Mutational analysis of a minibinder designed against a cupin superfamily protein

The target is a mannose-6-phosphate isomerase-like protein (cupin superfamily) from Alphaproteobacteria.

Target sequence: MDDTTPGQDAKTAKASANAPRSSDTIRHPLMDVAARLSREAPFETVFESPEVSIELYAPVGADMQKPHDRDELYIIASGEGTFSRGDELVPFAQGDLLFVPAHVPHRFETFSDDFRTWVIFYGDKRGK

Starting binder sequence: LRERFEFLRGTTVEVPSKNGPKMVRIRVYVAPETNKVLKVMTDDDGNERSYLIYVDNGDLVIEEVDAEEVLR

Co-folded model of the target and the binder:
């Protein structure tokens, strides 16, 4: 109930060595970010820190991504299709969440023309 | 108890700082009914920051939250 002491900056201001620039709600409108994609770079990073990276990804034609060194969570922003992860093939639709452990081969095998997904990469690269 | 978050994965990363590298423990939880992601980061000094990450009508939303209240 005490909104007058929102973790007083004393507690939150010392949260990390790289104090976040934002302590409030941040919204990235899908269509604004999507407008910044290109065929050469069908992805756009909207948040970057040492421990997490978040991007919008919208492959064209074929999903050309390669296995990543970090764990990934996909949250489908628009569209539908099928997703392979290891030997598993999974259908997906808007709002679905897909988890891929680091280094696991994965691919969006089929997807609608309006397919776009947010990708959260988190954790440190192993061996660093 | 609005949403039930389940632990997904934890890891520790080394982060640069003014006083040399420091360790940050990251715990990630997912709410299977809403597909929201909670990321909880704790540094060597015990400072904690937590973010709720989700998609709302396609848009990405990031909210700073109190993990203790969310995980309650």
């Amino acid at each position: 109930m005490d909104d007058t002491t929102p973790g007083q900056d004393a507690k939150t201001a010392k949260a990390s060595a790289n104090a976040p620039r934002s302590s409030d709600t941040i919204r990235h409108p899908l269509m604004d970010v999507a407008a910044r994609l290109s065929r050469e770079a069908p992805f756009e990073t909207v948040f970057e820190s040492p421990e997490v990276s978040i991007e919008l990804y919208a492959p064209v034609g074929a999903d050309m991504q390669k296995p990543h060194d970090r764990d990934e969570l996909y949250i489908i922003a628009s569209g539908e299709g099928t997703f392979s992860r290891g030997d598993e093939l999974v259908p997906f639709a808007q709002g679905d969440l897909l988890f891929v452990p680091a280094h696991v081969p994965h691919r969006f095998e089929t997807f609608s023309d309006d397919f776009r997904t947010w990708v959260i990469f988190y954790g440190d690269k192993r061996g660093k | 108890l609005r949403e039930r978050f389940e632990f997904l994965r934890g890891t520790t990363v080394e982060v640069p700082s003014k006083n040399g590298p420091k360790m940050v423990r990251i715990r990630v939880y997912v709410a299977p009914e809403t597909n929201k992601v909670l990321k909880v980061m704790t540094d060597d000094d015990g400072n904690e920051r937590s973010y709720l990450i989700y998609v709302d009508n396609g848009d990405l939303v990031i909210e700073e939250v109190d993990a203790e209240e969310v995980l309650r």

All structures and binding outcomes described here are computational predictions, and none comes from a laboratory measurement.

1. L8G removes the side chain of Leu8, which lies in the binder's first strand and rests against target Leu73 and Phe99. The mutation is predicted to be damaging, and the starting design is retained. Gly8 makes no lasting contact; binder Thr11 reaches target Gly123, but binder Met41 leaves target Glu51. The likely cost is an uncovered hydrophobic patch, perhaps compounded by the flexibility of glycine.

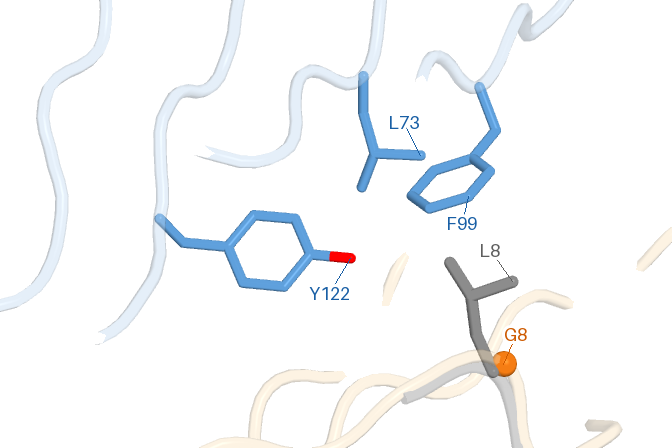
L8G with target Leu73, Phe99 and Tyr122; in close-ups, the old side chain is gray, the new one orange and target residues blue. These views use one predicted model apiece and draw its polar contacts as dashes; the text goes by what most predictions agree on, which may be fewer bonds.

2. E48Q neutralizes Glu48, a residue of binder strand 4 with no persistent target contact. The substitution is predicted to be tolerated but brings no gain and is not kept. Gln48 is equally uninvolved, suggesting that this charge matters little, although binder Val13 loses touch with target Asp124.

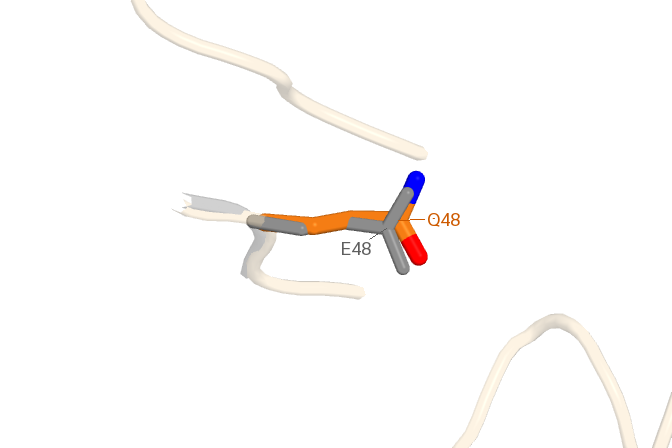
E48Q, with no target residue near enough to be drawn.

3. In binder strand 2, M23Q replaces Met23, which does not engage the target, with a polar amide. The mutant is level with the starting design in silico and is set aside. Gln23 also stays clear of the target, which probably explains why polarity makes no difference here.

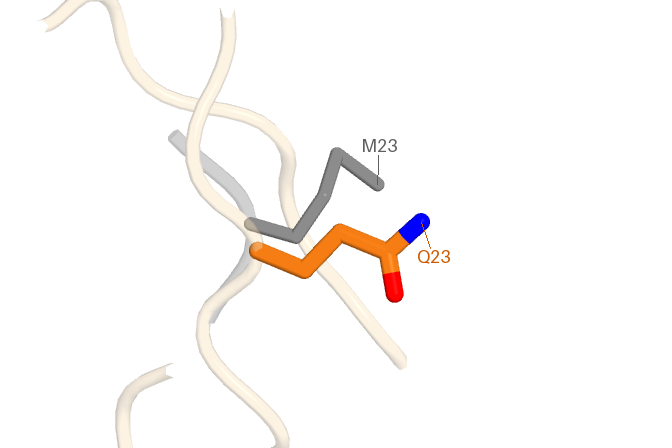
M23Q, with no target residue within drawing range.

4. V13L enlarges Val13 of the binder's first strand, which lies against target Glu51, Gly123 and Asp124. This change is predicted to be tolerated, without displacing the starting design. Leu13 meets the same residues, and its extra bulk apparently finds nothing useful to bury on this polar surface.

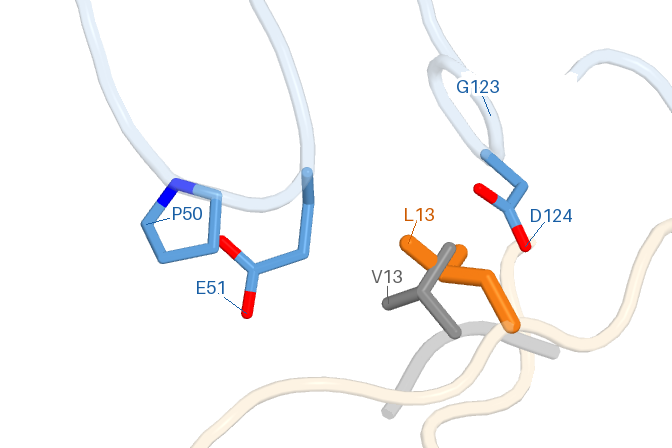
V13L beside target Pro50, Glu51, Gly123 and Asp124.

5. Y51K puts a flexible, positively charged side chain in place of Tyr51, a binder strand 4 residue that only grazes target Ser22. The mutant outperforms the starting design in silico and becomes the best design so far. Lys51 merely brushes target Phe47, so the contacts do not explain the gain. One possibility is that the bulky ring is awkward to accommodate here.

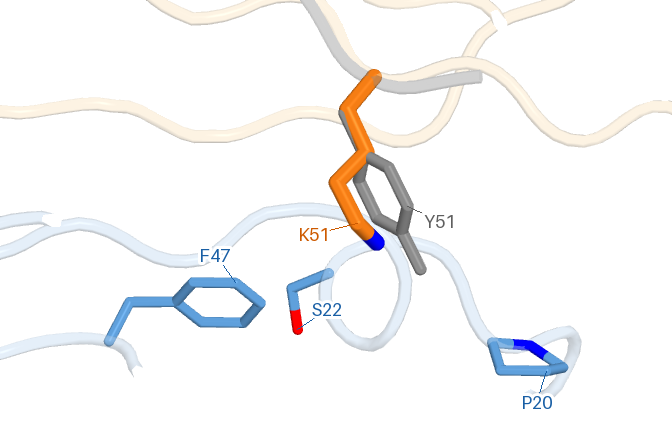
Y51K with target Pro20, Ser22 and Phe47.

6. L60Q introduces a polar group at Leu60 in binder strand 5. The leucine pairs its backbone with target His28 and nestles its side chain among target His28, Ile54 and Trp118. The mutation is predicted to be severely damaging and is discarded. No reliable binding arrangement emerges, plausibly because an amide is costly to bury in a largely hydrophobic pocket.

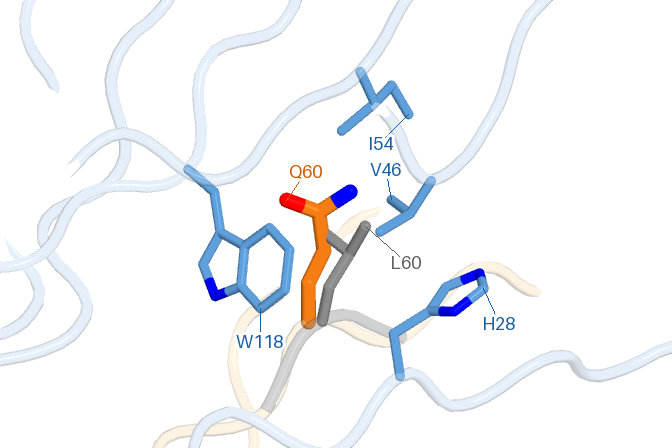
L60Q superimposed on the earlier design's pose, with target His28, Val46, Ile54 and Trp118.

7. D59E lengthens Asp59 of binder strand 5 by one methylene group. The aspartate contacts target Arg27 and Pro29, forms a salt bridge with that arginine, and hydrogen-bonds to the backbone of target Leu30. In silico, the mutant underperforms the best design so far by a wide margin. Its placement on the target is uncertain. Since the charge is preserved, the exact reach of the carboxylate appears to matter.

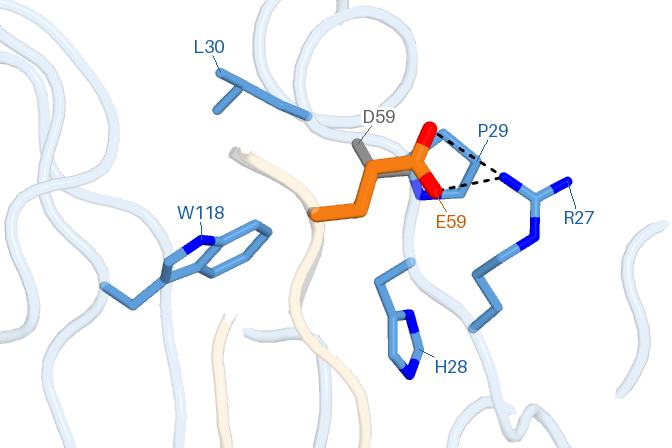
D59E among target Arg27, His28, Pro29, Leu30 and Trp118.

8. L60W places a large indole where binder Leu60 sits against target His28, Ile54 and Trp118. This substitution is predicted to be highly damaging, and leucine stays. The mutant cannot be positioned with confidence. Together with the glutamine result, this suggests that the pocket selects for size and shape as well as hydrophobicity.

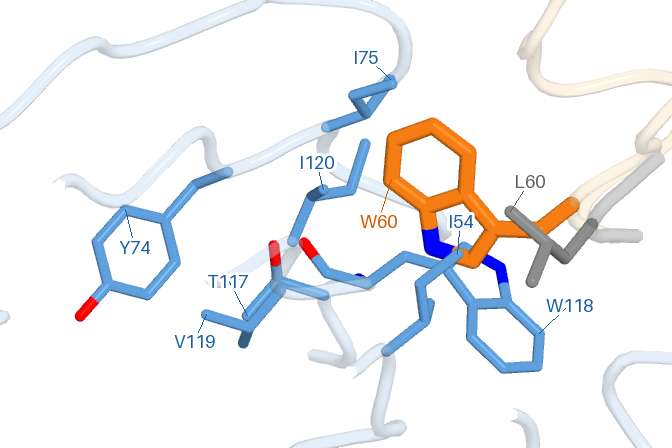
L60W overlaid on the earlier design's pose, with target Ile54, Tyr74, Ile75, Thr117, Trp118, Val119 and Ile120.

9. V13A trims binder Val13, the neighbor of target Glu51, Gly123 and Asp124, to a methyl group. The mutation is predicted to be advantageous and is carried forward with Y51K. Ala13 still touches Glu51 and Gly123, while binder Thr12 gains backbone hydrogen bonding with Asp124. Binder Thr11 and Lys51 also settle against target Tyr122 and Phe47, respectively. A small side chain may let the strand approach the target loop more closely than either valine or leucine allows.

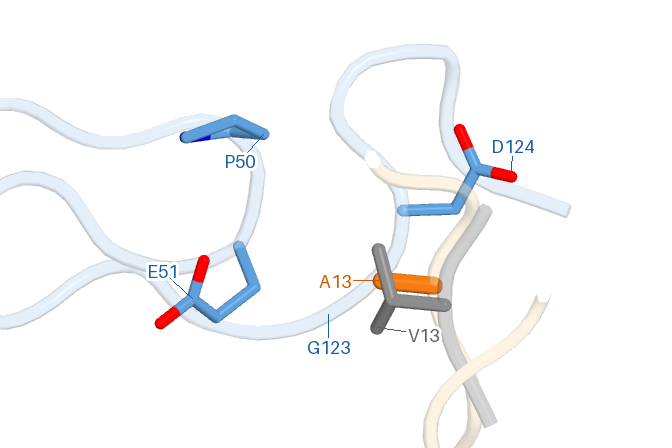
V13A next to target Pro50, Glu51, Gly123 and Asp124.

10. D59V substitutes a branched, nonpolar residue for binder Asp59, the partner of target Arg27, Pro29 and Leu30. The mutant markedly underperforms the best design so far in silico and is dropped. Val59 contacts target Arg27, His28 and Pro29 but can supply neither the salt bridge nor the side-chain hydrogen bond. Binder Gly58 now pairs with the Leu30 backbone, yet binder Val55 leaves target Ile75 and Trp118, and binder Asp56 no longer nestles against Arg27. The aspartate therefore seems to help position the surrounding turn.

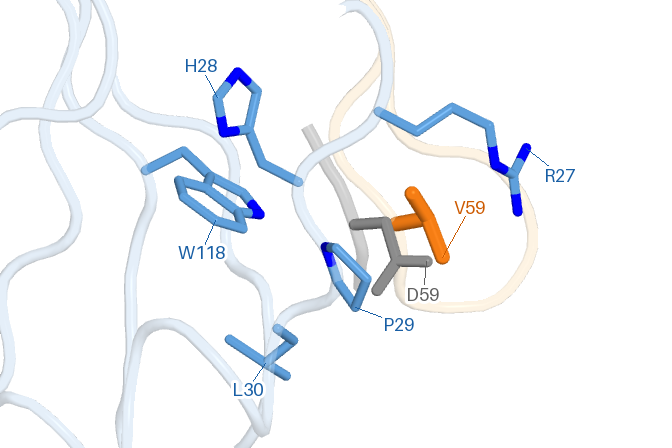
V59 of the D59V mutant and the aspartate it replaces, with target Arg27, His28, Pro29, Leu30 and Trp118.

11. D59F exchanges binder Asp59, with its links to target Arg27, Pro29 and the Leu30 backbone, for an aromatic ring. The change is predicted to be severely damaging and is not adopted. No dependable complex is obtained. Like the glutamate and valine mutants, this one points to a need for a short acid that can reach the arginine and the backbone together.

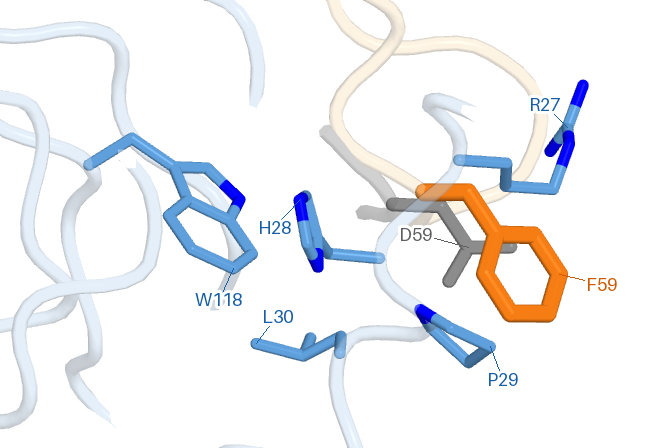
D59F placed on the earlier design's pose, with target Arg27, His28, Pro29, Leu30 and Trp118.

12. I62T makes Ile62 in binder strand 5 smaller and more polar. This residue pairs through its backbone with target Ile26 and leans on target Phe47 and Ile54. The mutation is predicted to be tolerated, leaving the best design so far unchanged. Thr62 gives up the side-chain contacts but keeps the pairing, which may be the main contribution of this position.

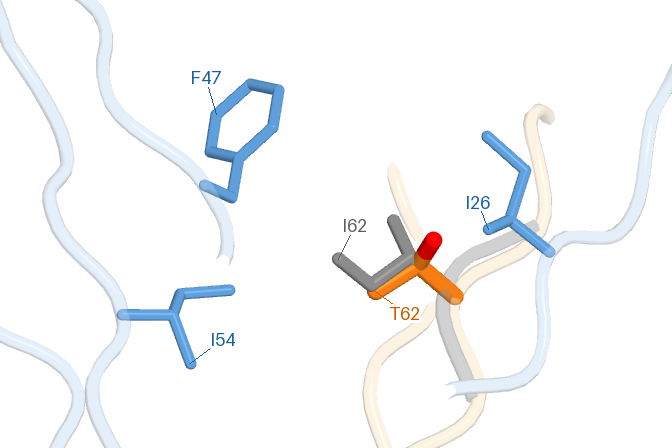
I62T with target Ile26, Phe47 and Ile54.

13. L60Y brings a phenol ring to the site where binder Leu60 meets target His28, Ile54 and Trp118. The mutant underperforms greatly in silico and is discarded. It has no well-defined position on the target. Tyrosine is both bulkier and more polar than leucine, so it may combine the drawbacks inferred for tryptophan and glutamine.

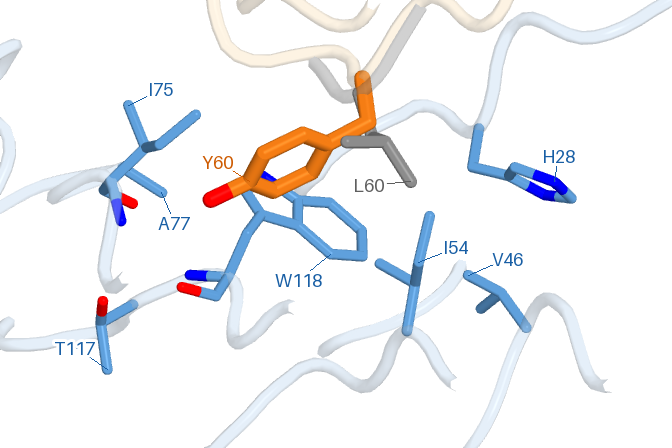
L60Y set onto the earlier design's pose, with target His28, Val46, Ile54, Ile75, Ala77, Thr117 and Trp118.

14. I53V shortens Ile53 of binder strand 4, which contacts target Ile54 and Ile120, by one carbon. The substitution is predicted to be damaging, so isoleucine is retained. Val53 reaches only Ile120. Binder Thr12 also loses its backbone pairing with target Asp124, and binder Lys51 parts from target Phe47. A small gap in the hydrophobic center may thus loosen the fit farther away.

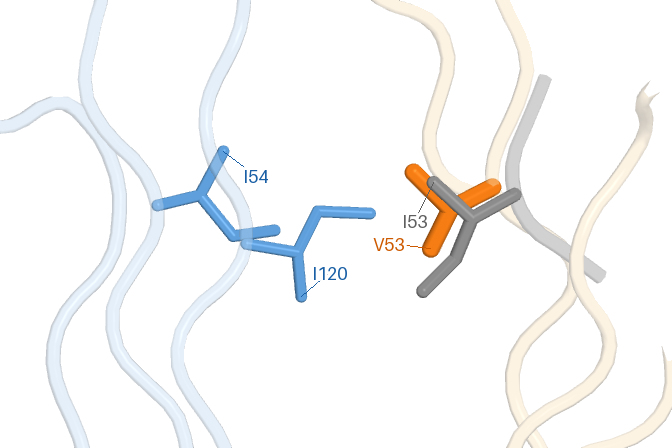
I53V facing target Ile54 and Ile120.

15. K39I removes the charge of Lys39 in binder strand 3, which forms a salt bridge with target Glu51 and lies against target Val52. The mutant outperforms the best design so far in silico, and the mutation joins Y51K and V13A. Ile39 keeps the Val52 contact without the salt bridge. Binder Glu14 gains a backbone hydrogen bond to target Asp124, and binder Val15 reaches Glu51. Binder Arg9 now rests on target Tyr122 rather than Asp71. Isoleucine favors strands and suits a nonpolar neighbor, which probably outweighs the lost ion pair.

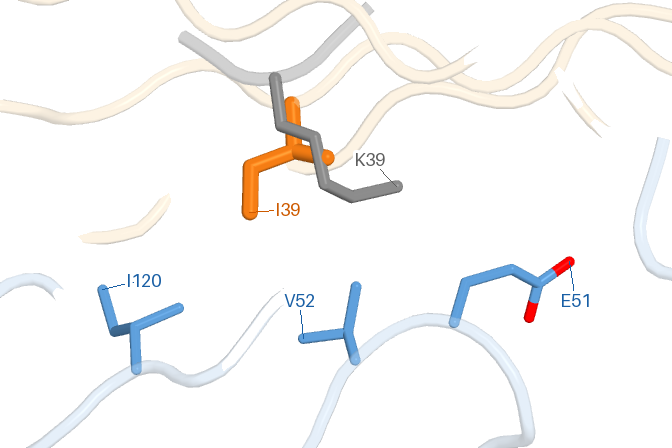
K39I with target Glu51, Val52 and Ile120.

16. N57F installs an aromatic side chain at Asn57, a binder loop residue that only skims target Gln94. The mutation is predicted to be tolerated, with no benefit, and is left out. Phe57 finds no stable partner, so the added hydrophobic surface presumably goes unused.

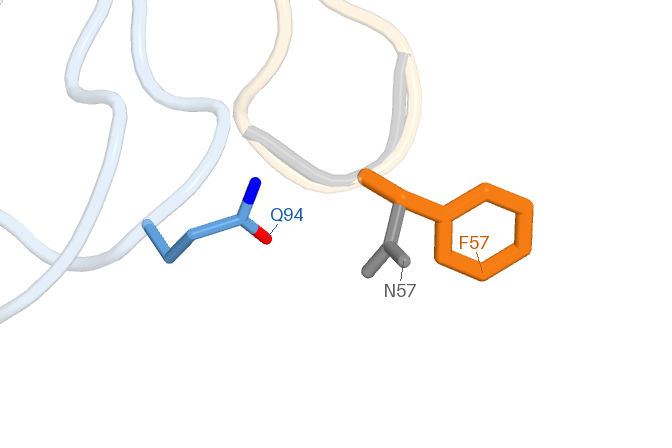
N57F near target Gln94.

17. E64I replaces an acid with a nonpolar residue at Glu64 in binder strand 5, which touches target Asp24 and pairs with its backbone. In silico the mutant is on a par with the best design so far, which is retained. Ile64 preserves both interactions, consistent with a position that depends more on its backbone than on its charge.

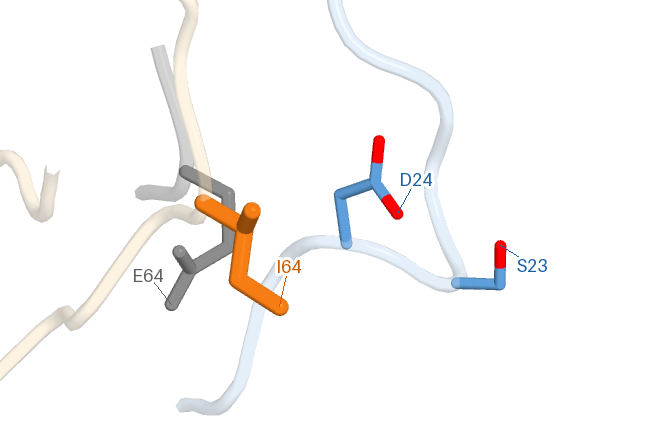
E64I alongside target Ser23 and Asp24.

18. D56E extends Asp56 of binder strand 4, which lies against target Arg27 and forms a salt bridge with it. The longer acid is predicted to be tolerated but is not carried forward. Glu56 maintains the salt bridge, though the close packing is lost. The geometry here seems more forgiving than at binder position 59, perhaps because the side chain has no bond to the target backbone to maintain.

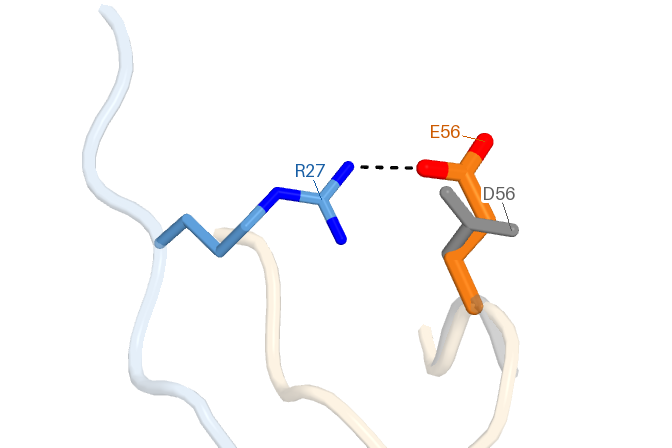
D56E with target Arg27.

19. K51A truncates binder Lys51, which now rests against target Phe47. The mutant neither outperforms nor underperforms the best design so far in silico, and lysine is kept. Ala51 has no lasting target contact, and binder Ile62 also leaves Phe47. Binder Arg9 regains its packing against target Asp71, while binder Glu64 stops packing against target Asp24, although their like charges lie close. The earlier gain from Y51K may therefore owe more to removing tyrosine than to adding lysine.

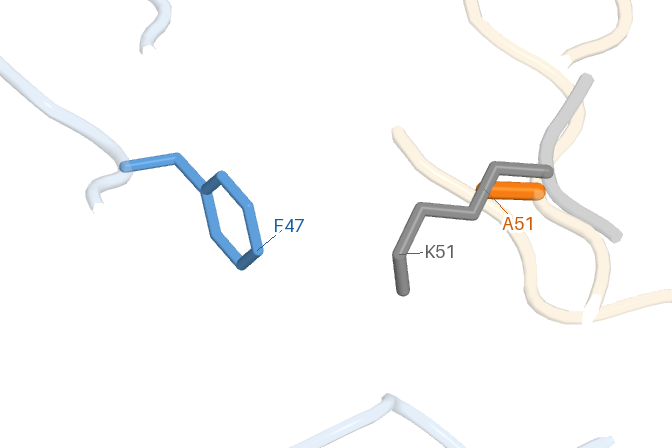
K51A with target Phe47.

The best design overall carries V13A, K39I and Y51K. It far outperforms the starting design in silico, and its interface is predicted with confidence.

Final binder sequence: LRERFEFLRGTTAEVPSKNGPKMVRIRVYVAPETNKVLIVMTDDDGNERSKLIYVDNGDLVIEEVDAEEVLR

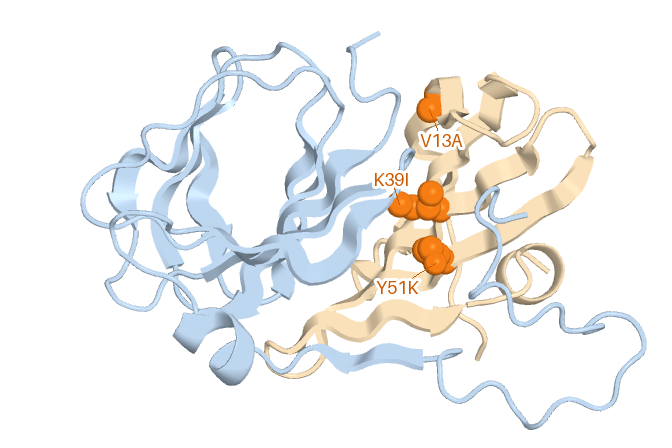
The final complex, with the target in pale blue, the binder in pale orange and the side chains that differ from the start as orange spheres.

The predictions favor a binder whose fifth strand pairs with the target backbone at Asp24, Ile26 and His28, anchored by closely fitting side chains. Binder position 59 calls for aspartate, which links target Arg27 to the Leu30 backbone, and position 60 calls for leucine against target His28, Ile54 and Trp118. A longer acid or a nonpolar residue at 59, and a polar or aromatic residue at 60, are best avoided.

The modelled interface also favors full hydrophobic coverage, with binder Leu8 over target Leu73 and Phe99 and binder Ile53 over target Ile54 and Ile120; the smaller residues tried at both sites are unfavorable. Isoleucine is preferred to lysine at binder position 39, beside target Val52, even at the cost of a salt bridge. Less bulk is favored at position 13, where alanine accompanies backbone bonding to target Asp124, and at 51, where lysine is preferred to tyrosine and alanine serves about as well. Binder positions 56, 62 and 64 accept the substitutions tested, which preserve their salt bridge or backbone pairing, while those at 23, 48 and 57, away from close contact, offer no predicted gain.